User: How does this 64-residue minibinder sit on 2-dehydro-3-deoxy-phosphogluconate aldolase?

Target: MSNHYQILDQWCAQSPVIPVITLYKTEHAVPLANALAKGGLSILEVTLRTDCALESIKLMREACPQLLIGAGSVLDTRTLWAAQEVGSQFIVSPGAGPQLLQALAQCQIPVLPGIASISEMLTGYELGLRRFKFFPANINGGVAALKAFSGPIKDVKFCPTGGVNLDNMNDYLALDNVFAVGGTWIVPTDLIEQENWQAITDLAKECLIKSQQVQRSL

Starting binder: MPYFGFASRAAYEGFLRVLKRLREQLDASGASDEELARAWIELQRLVREDPAGYRRAEREVLAA

Computed backbone of the complex, before any changes:
Amino acid sequence: MSNHYQILDQWCAQSPVIPVITLYKTEHAVPLANALAKGGLSILEVTLRTDCALESIKLMREACPQLLIGAGSVLDTRTLWAAQEVGSQFIVSPGAGPQLLQALAQCQIPVLPGIASISEMLTGYELGLRRFKFFPANINGGVAALKAFSGPIKDVKFCPTGGVNLDNMNDYLALDNVFAVGGTWIVPTDLIEQENWQAITDLAKECLIKSQQVQRSL
Amino acid sequence: MPYFGFASRAAYEGFLRVLKRLREQLDASGASDEELARAWIELQRLVREDPAGYRRAEREVLAA
């Protein structure tokens, strides 16, 4: 259906760790994006849990055109509409009911609907979707579950999120059906509140360097 | 930077304006979530599959 997931594959080949960001103040958006970029991460997911999230996405996109800025926690069609209006460049949901999933399948921009089971994956597959968030990853069987998902279908890849950290990220990234991982450890709320952008840059550098220790199949 | 099948940054920004105004029109008419989903799907389909139809819809939405 959509060739737009190739954009995710291309960007994640260079930056396979996606920070999942929650912002409480719009003035933190651009400094955070710059800090992450200095650390070598070029794909950012901004959750829509806070009132400032949509404006923050707009500010990041305008100030940091070298980055791919997406919206996370998209739970319904109205929120999907709002996320795309501000110029989000990909959309992530933690899961999707039938109405949202059909809308996601028709998007002009890349989408990562969340799934936790083969049946949820197959529902999206029938609509043409080929890239998914696996969420919450550790609770739903982690690496072992994703190995089991790879048997019958070879053109689907996952971004596991939920319980991923520096210690286990490479166990996921070593899998043939994983194109990226998502996580919050790179963007701790306390460092953002302290405006400690150098510490965030250091976390980004650390996770990127560690990701490069894994031979990845694309 | 990707413009997701649009020819230019200006064309993509135009699409974002169409999205906003169409959503505002639907909200003003009291559209249900299902009506929002259908309008979303149709607009995305026009961009992908019927560029002339998209340009007509764009003109109508932005002129309103």

Expert: All structures and binding outcomes here are computed, not measured. Two binder helices surround the target's W81, touching it through L19, L22, R23, L26, L36, A39 and W40. Binder E13, R23 and D27 form salt bridges with target R61, E85 and R78, respectively, while the N-terminal loop lies against the target's I7 and P110. This design is the first template, the best so far, on which substitutions are made.

User: Do D27M and E34W make the binder bind better?

Expert: No, predicted binding is far worse. In helix 1, neutral M27 cannot keep the salt bridge to the target's R78. In helix 2, W34 rests against target Q99, which glutamate only grazed, but binder W40 loses its hydrogen bond to the target's A103 backbone. Either substitution could be responsible.

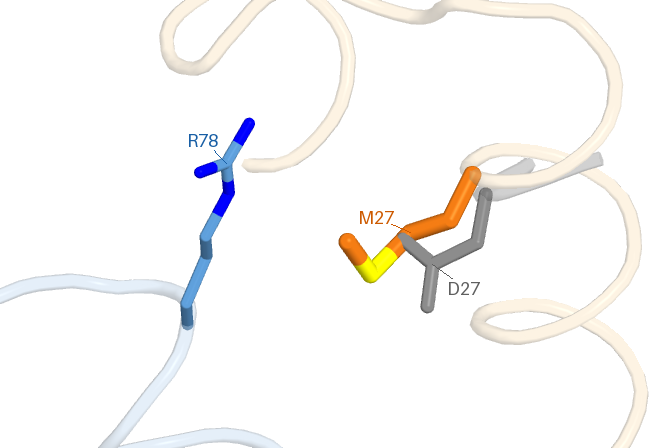
D27M beside target R78, with the old side chain gray, the new one orange and target residues blue. In every panel, a dashed line is a polar contact in that particular model; the text goes by what most predictions agree on, which may be fewer bonds.

User: Say we put F4P and F15K into the binder. Gain, loss, or no real change?

Expert: A large predicted loss, with no reliable placement on the target. The loop's F4 lies against target I7, Q89, I109 and P110, a mostly hydrophobic patch that proline may be too small to cover. F15 hardly meets the target, so lysine there might instead disturb the binder's fold.

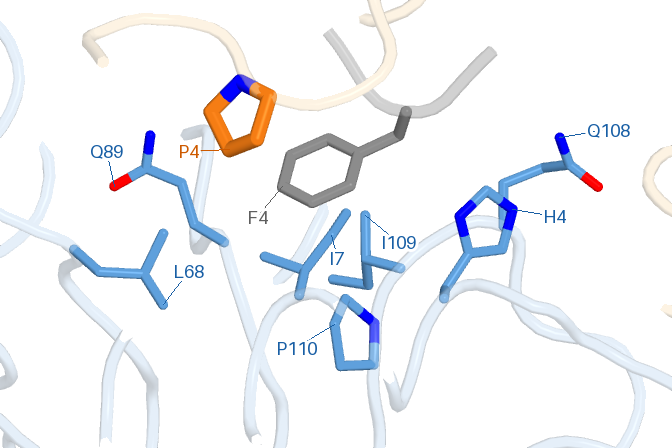
F4P overlaid on the template's pose, near target I7, Q89, I109 and P110.

User: Do L22G and R23K raise, lower, or preserve binding?

Expert: They lower predicted binding sharply, leaving the pose uncertain. Both original helix 1 residues touch the target's W81, and R23 also pairs with its E85. Glycine removes a hydrophobic side chain and tends to destabilize helices, while lysine keeps the charge but lacks arginine's flat guanidinium group.

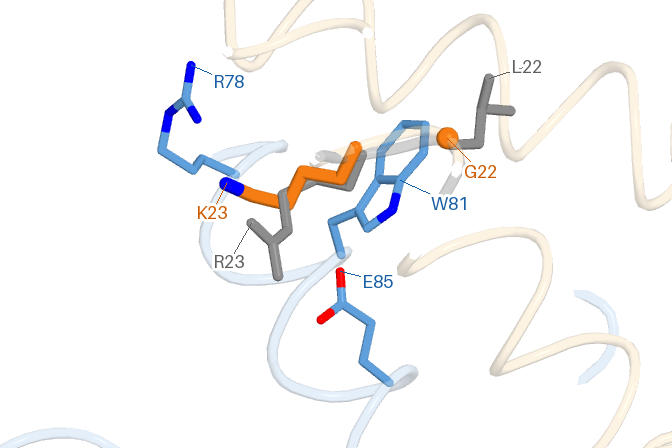
L22G and R23K overlaid on the template's pose, with target R78, W81 and E85.

User: Do R23A and A39V make the association less stable?

Expert: Yes, it is predicted to be less stable. A23 and helix 2's V39 both still touch the target's W81, but the salt bridge to its E85 disappears. Binder D33 also comes close to the similarly negative target D76. The lost bridge is a plausible cause, though valine's share is unknown.

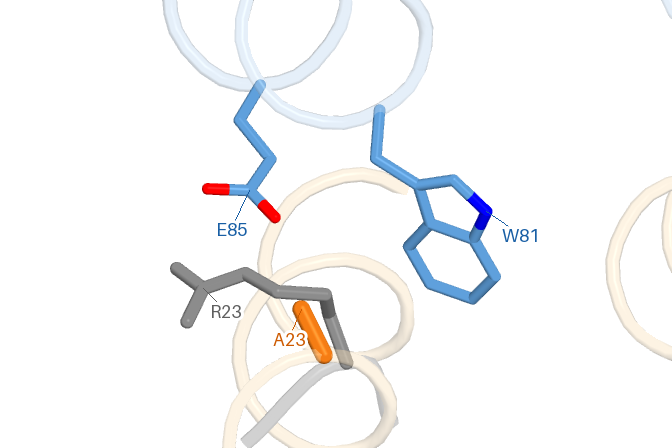
R23A with target W81 and E85.

User: What's the likely effect of M1Y and Q44T?

Expert: Likely a loss in binding. The terminal M1 lies against target W11, P65 and Q66, whereas tyrosine only brushes P65. In helix 2, Q44 touches target Q106 and C107 and hydrogen-bonds to the Q108 backbone. Threonine loses that bond, probably because it is too short.

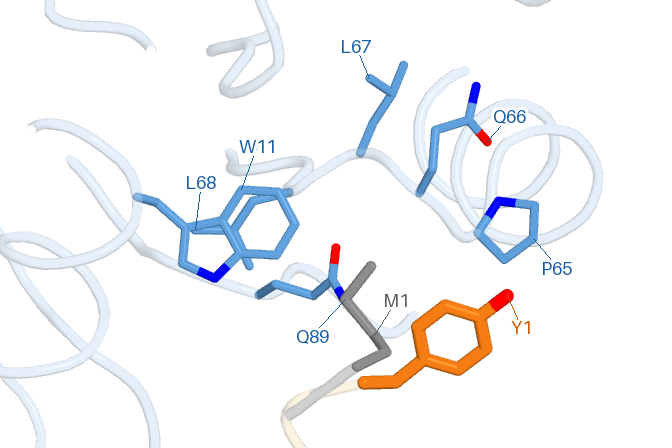
M1Y near target W11, P65 and Q66.

User: Do D27S and E34Q improve binding?

Expert: No, predicted binding stays about the same. S27 gives up the salt bridge to target R78, and Q34, like glutamate, only grazes target Q99. Binder F4 and W40 gain hydrogen bonds to target Q108 and Q84, respectively, although W40 loses its bond to A103. The bridge seems dispensable here, so its loss alone probably doesn't explain the result with D27M and E34W.

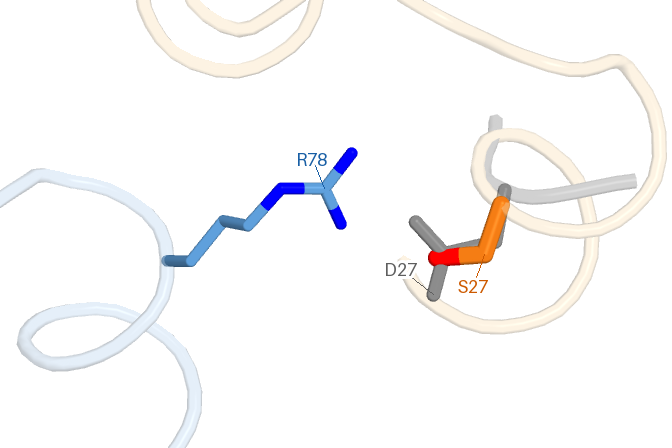
D27S beside target R78.

User: Suppose the binder carries Y12F and W40R. Gain, loss, or no real change?

Expert: A large predicted loss. R40 keeps tryptophan's contacts with target L80, W81 and A103, but loses Q84, C107 and the backbone hydrogen bond. A charged side chain probably suits this largely nonpolar site poorly. Position 12, in helix 1, makes little contact either way, though removing its hydroxyl could contribute.

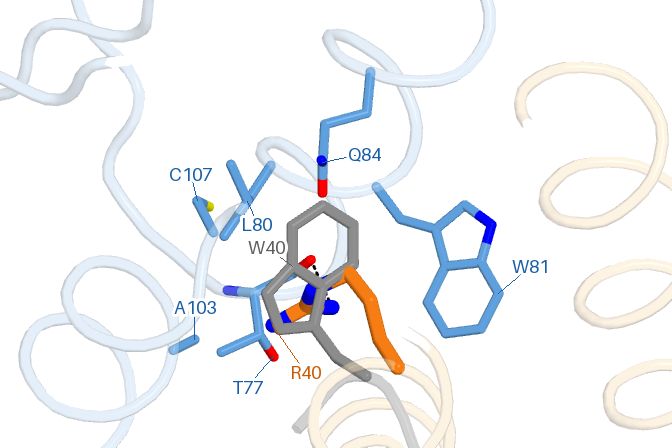
W40R among target L80, W81, Q84, A103 and C107.

User: Do M1N and F15A raise, lower, or preserve binding?

Expert: They lower it greatly in the prediction, and no dependable pose emerges. Asparagine is shorter and more polar than the methionine lying against the target's W11 and P65. F15's slight contact with target Q84 explains little, but both designs that strip out its ring fare badly, hinting at a structural role.

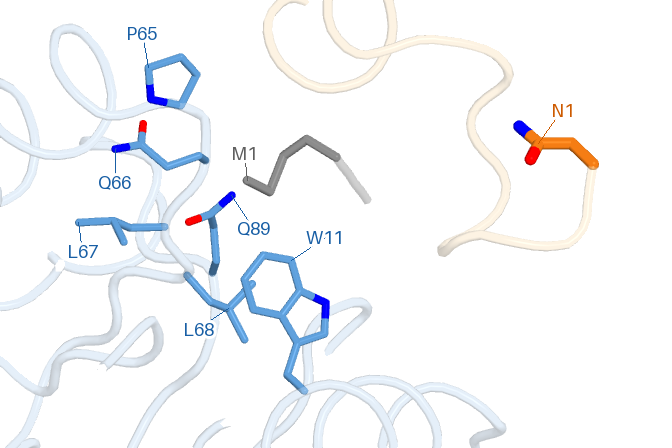
M1N overlaid on the template's pose, near target W11, P65 and Q66.

User: Do Y12V and R23L destabilize the association?

Expert: Yes, the predicted association is far less stable, with no trustworthy pose. Leucine cannot replace R23's salt bridge to target E85. Y12 only skims target S88 and I109, but valine is also less favorable in helices. All three designs replacing R23 lose ground, though each carries a second substitution.

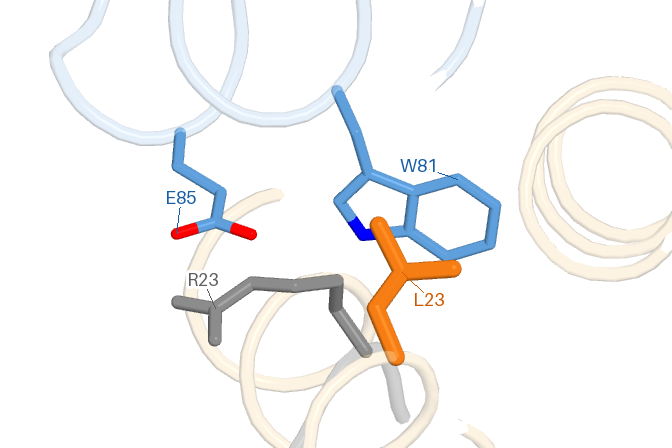
R23L overlaid on the template's pose, with target W81 and E85.

User: What should we expect from L16M and I41V?

Expert: Likely no real change in binding. In helix 1, flexible methionine trades leucine's contact with target Q84 for R61, E85 and G87. In helix 2, the smaller valine keeps target A103 and Q106 but loses Q102. These conservative changes seem tolerated, or offset each other.

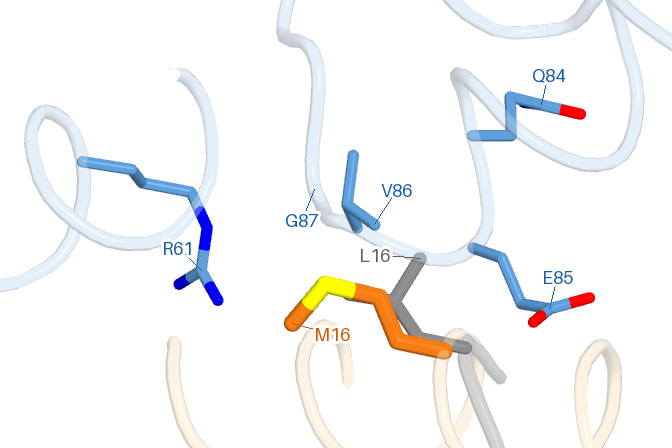
L16M with target R61, Q84, E85 and G87.

User: Do F4Y and W40Y make the binder bind better?

Expert: Yes, predicted binding goes up, and this becomes the template. Y4 keeps phenylalanine's contacts and adds hydrogen bonds to the target's Q89 backbone and H4. Y40 stays against target L80, W81 and A103, exchanging the A103 backbone bond for one to Q84. Tyrosine plausibly suits both sites by combining a ring with a polar group, though neither substitution is tested alone. The gain comes despite binder E13 losing its bridge to target R61.

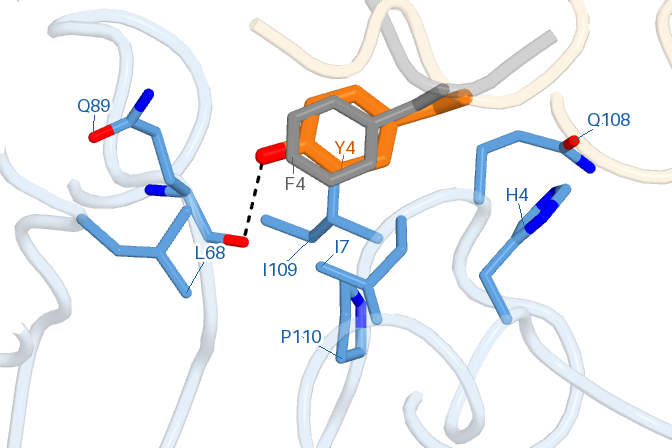
F4Y with target H4, I7, Q89, Q108, I109 and P110.

User: Say we add L19W and K20H. Gain, loss, or no real change?

Expert: A large predicted loss, with the binder's placement unresolved. In helix 1, L19 fits against target W81 and Q84 and hydrogen-bonds to W81 through its backbone, while K20 touches target E85. Tryptophan may be too bulky there, but this design alone cannot separate the two substitutions.

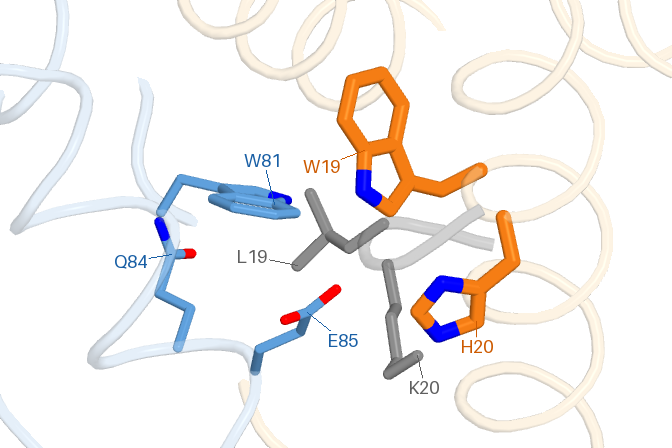
L19W and K20H overlaid on the template's pose, with target W81, Q84 and E85.

User: Do K20H and A37T raise, lower, or preserve binding?

Expert: They raise predicted binding, and both carry forward in the new template. H20 adds a hydrogen bond to target E85, which lysine merely touched. In helix 2, T37 keeps alanine's contacts with target T77 and Q99, and its hydroxyl allows a hydrogen bond to T77. Either could drive the gain. Since H20 is accommodated here, L19W is the likelier cause of the previous loss.

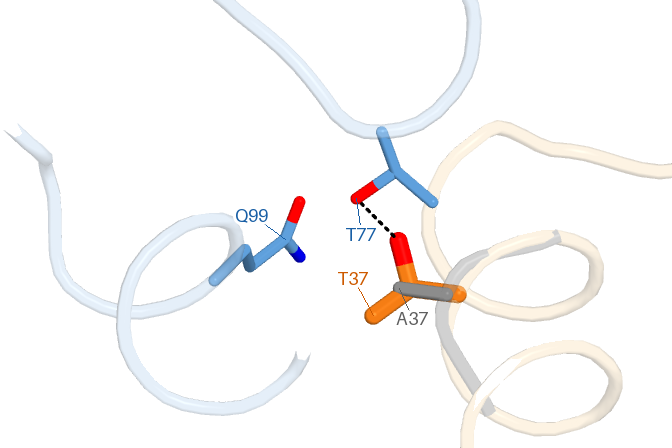
A37T with target T77 and Q99.

User: Do F15Y and H20R make the association less stable?

Expert: No, predicted stability is about the same, and the template stays. R20 touches target E85 without histidine's hydrogen bond, and forms no salt bridge despite its charge. Y15 reaches target Q108 and keeps an aromatic ring, consistent with the suspected structural role at that position.

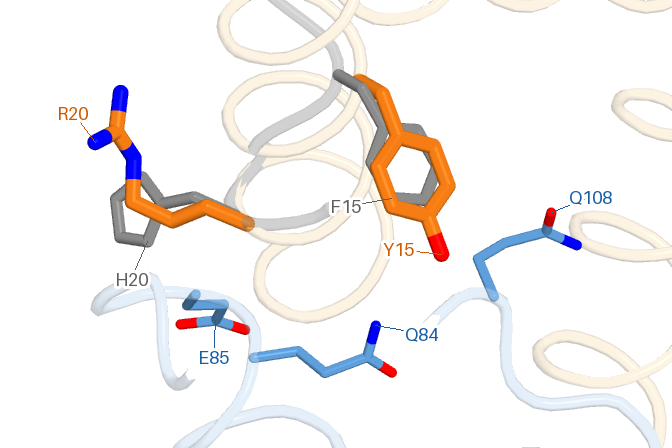
F15Y and H20R with target Q84, E85 and Q108.

User: What's the likely effect of P2S and H20R?

Expert: Likely no real change in binding, so neither is kept. Serine gives up the loop proline's contact with target I7, and R20 again lacks the hydrogen bond to target E85. Meanwhile, binder Y12 and L16 pick up contacts with target Q84. Two neutral results with R20 suggest that histidine's bond is not essential.

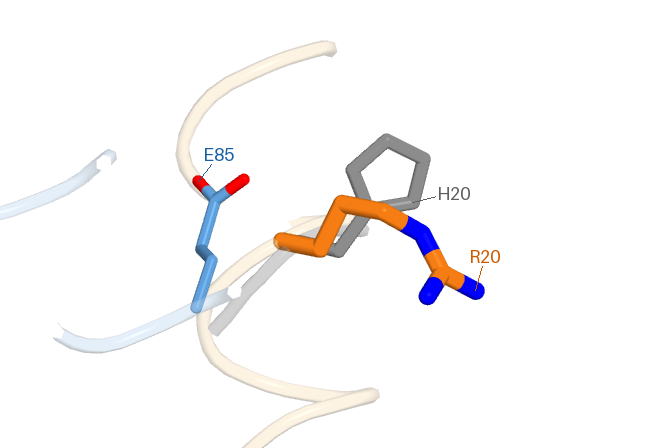
H20R beside target E85.

User: Do L36H and Y40H improve binding?

Expert: No, predicted binding is worse. In helix 2, H36 keeps leucine's contact with target R78 but loses W81. H40 retains the hydrogen bond to target Q84 but no longer reaches A103. Histidine is more polar than either original residue and smaller than tyrosine, so poorer hydrophobic coverage is a reasonable explanation.

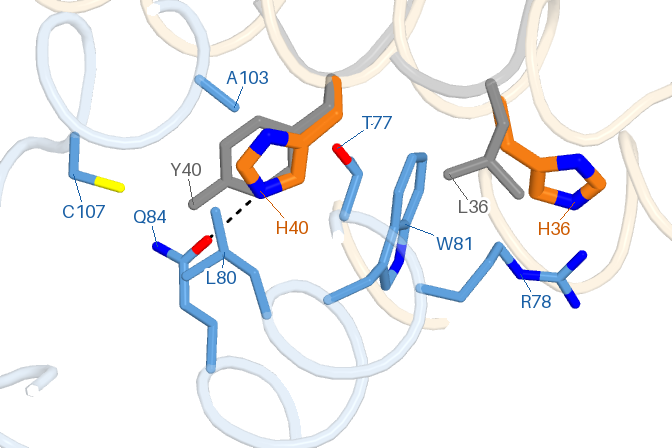
L36H and Y40H with target R78, L80, W81, Q84 and A103.

User: Which design is best overall?

Expert: The template carrying F4Y, K20H, A37T and W40Y. It is predicted to bind far better than the start, with a confidently modelled interface.

Final binder: MPYYGFASRAAYEGFLRVLHRLREQLDASGASDEELTRAYIELQRLVREDPAGYRRAEREVLAA

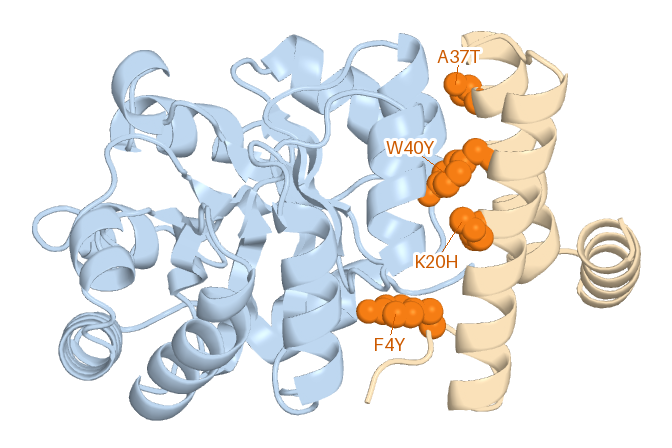
The final complex, with the target pale blue, the binder pale orange and side chains that differ from the start as orange spheres.

User: What does this target want from a binder?

Expert: The predictions favor a snug, mostly nonpolar surround for the target's W81, supplied by binder L19, L22, L26, L36, A39 and Y40. They favor tyrosine at binder positions 4 and 40, covering hydrophobic surface while hydrogen-bonding to target Q89 and Q84, respectively. Around these, they favor R23 pairing with target E85, T37 bonding to target T77, and Q44 reaching the target's Q108 backbone. Binder position 20 accepts histidine or arginine, and position 15 seems to need an aromatic ring.

Because substitutions come in pairs, individual assignments remain inferences. The predictions argue against proline at 4, extra bulk at 19, glycine at 22, replacing R23 or M1, shortening Q44, histidine at 36, and arginine or histidine at 40.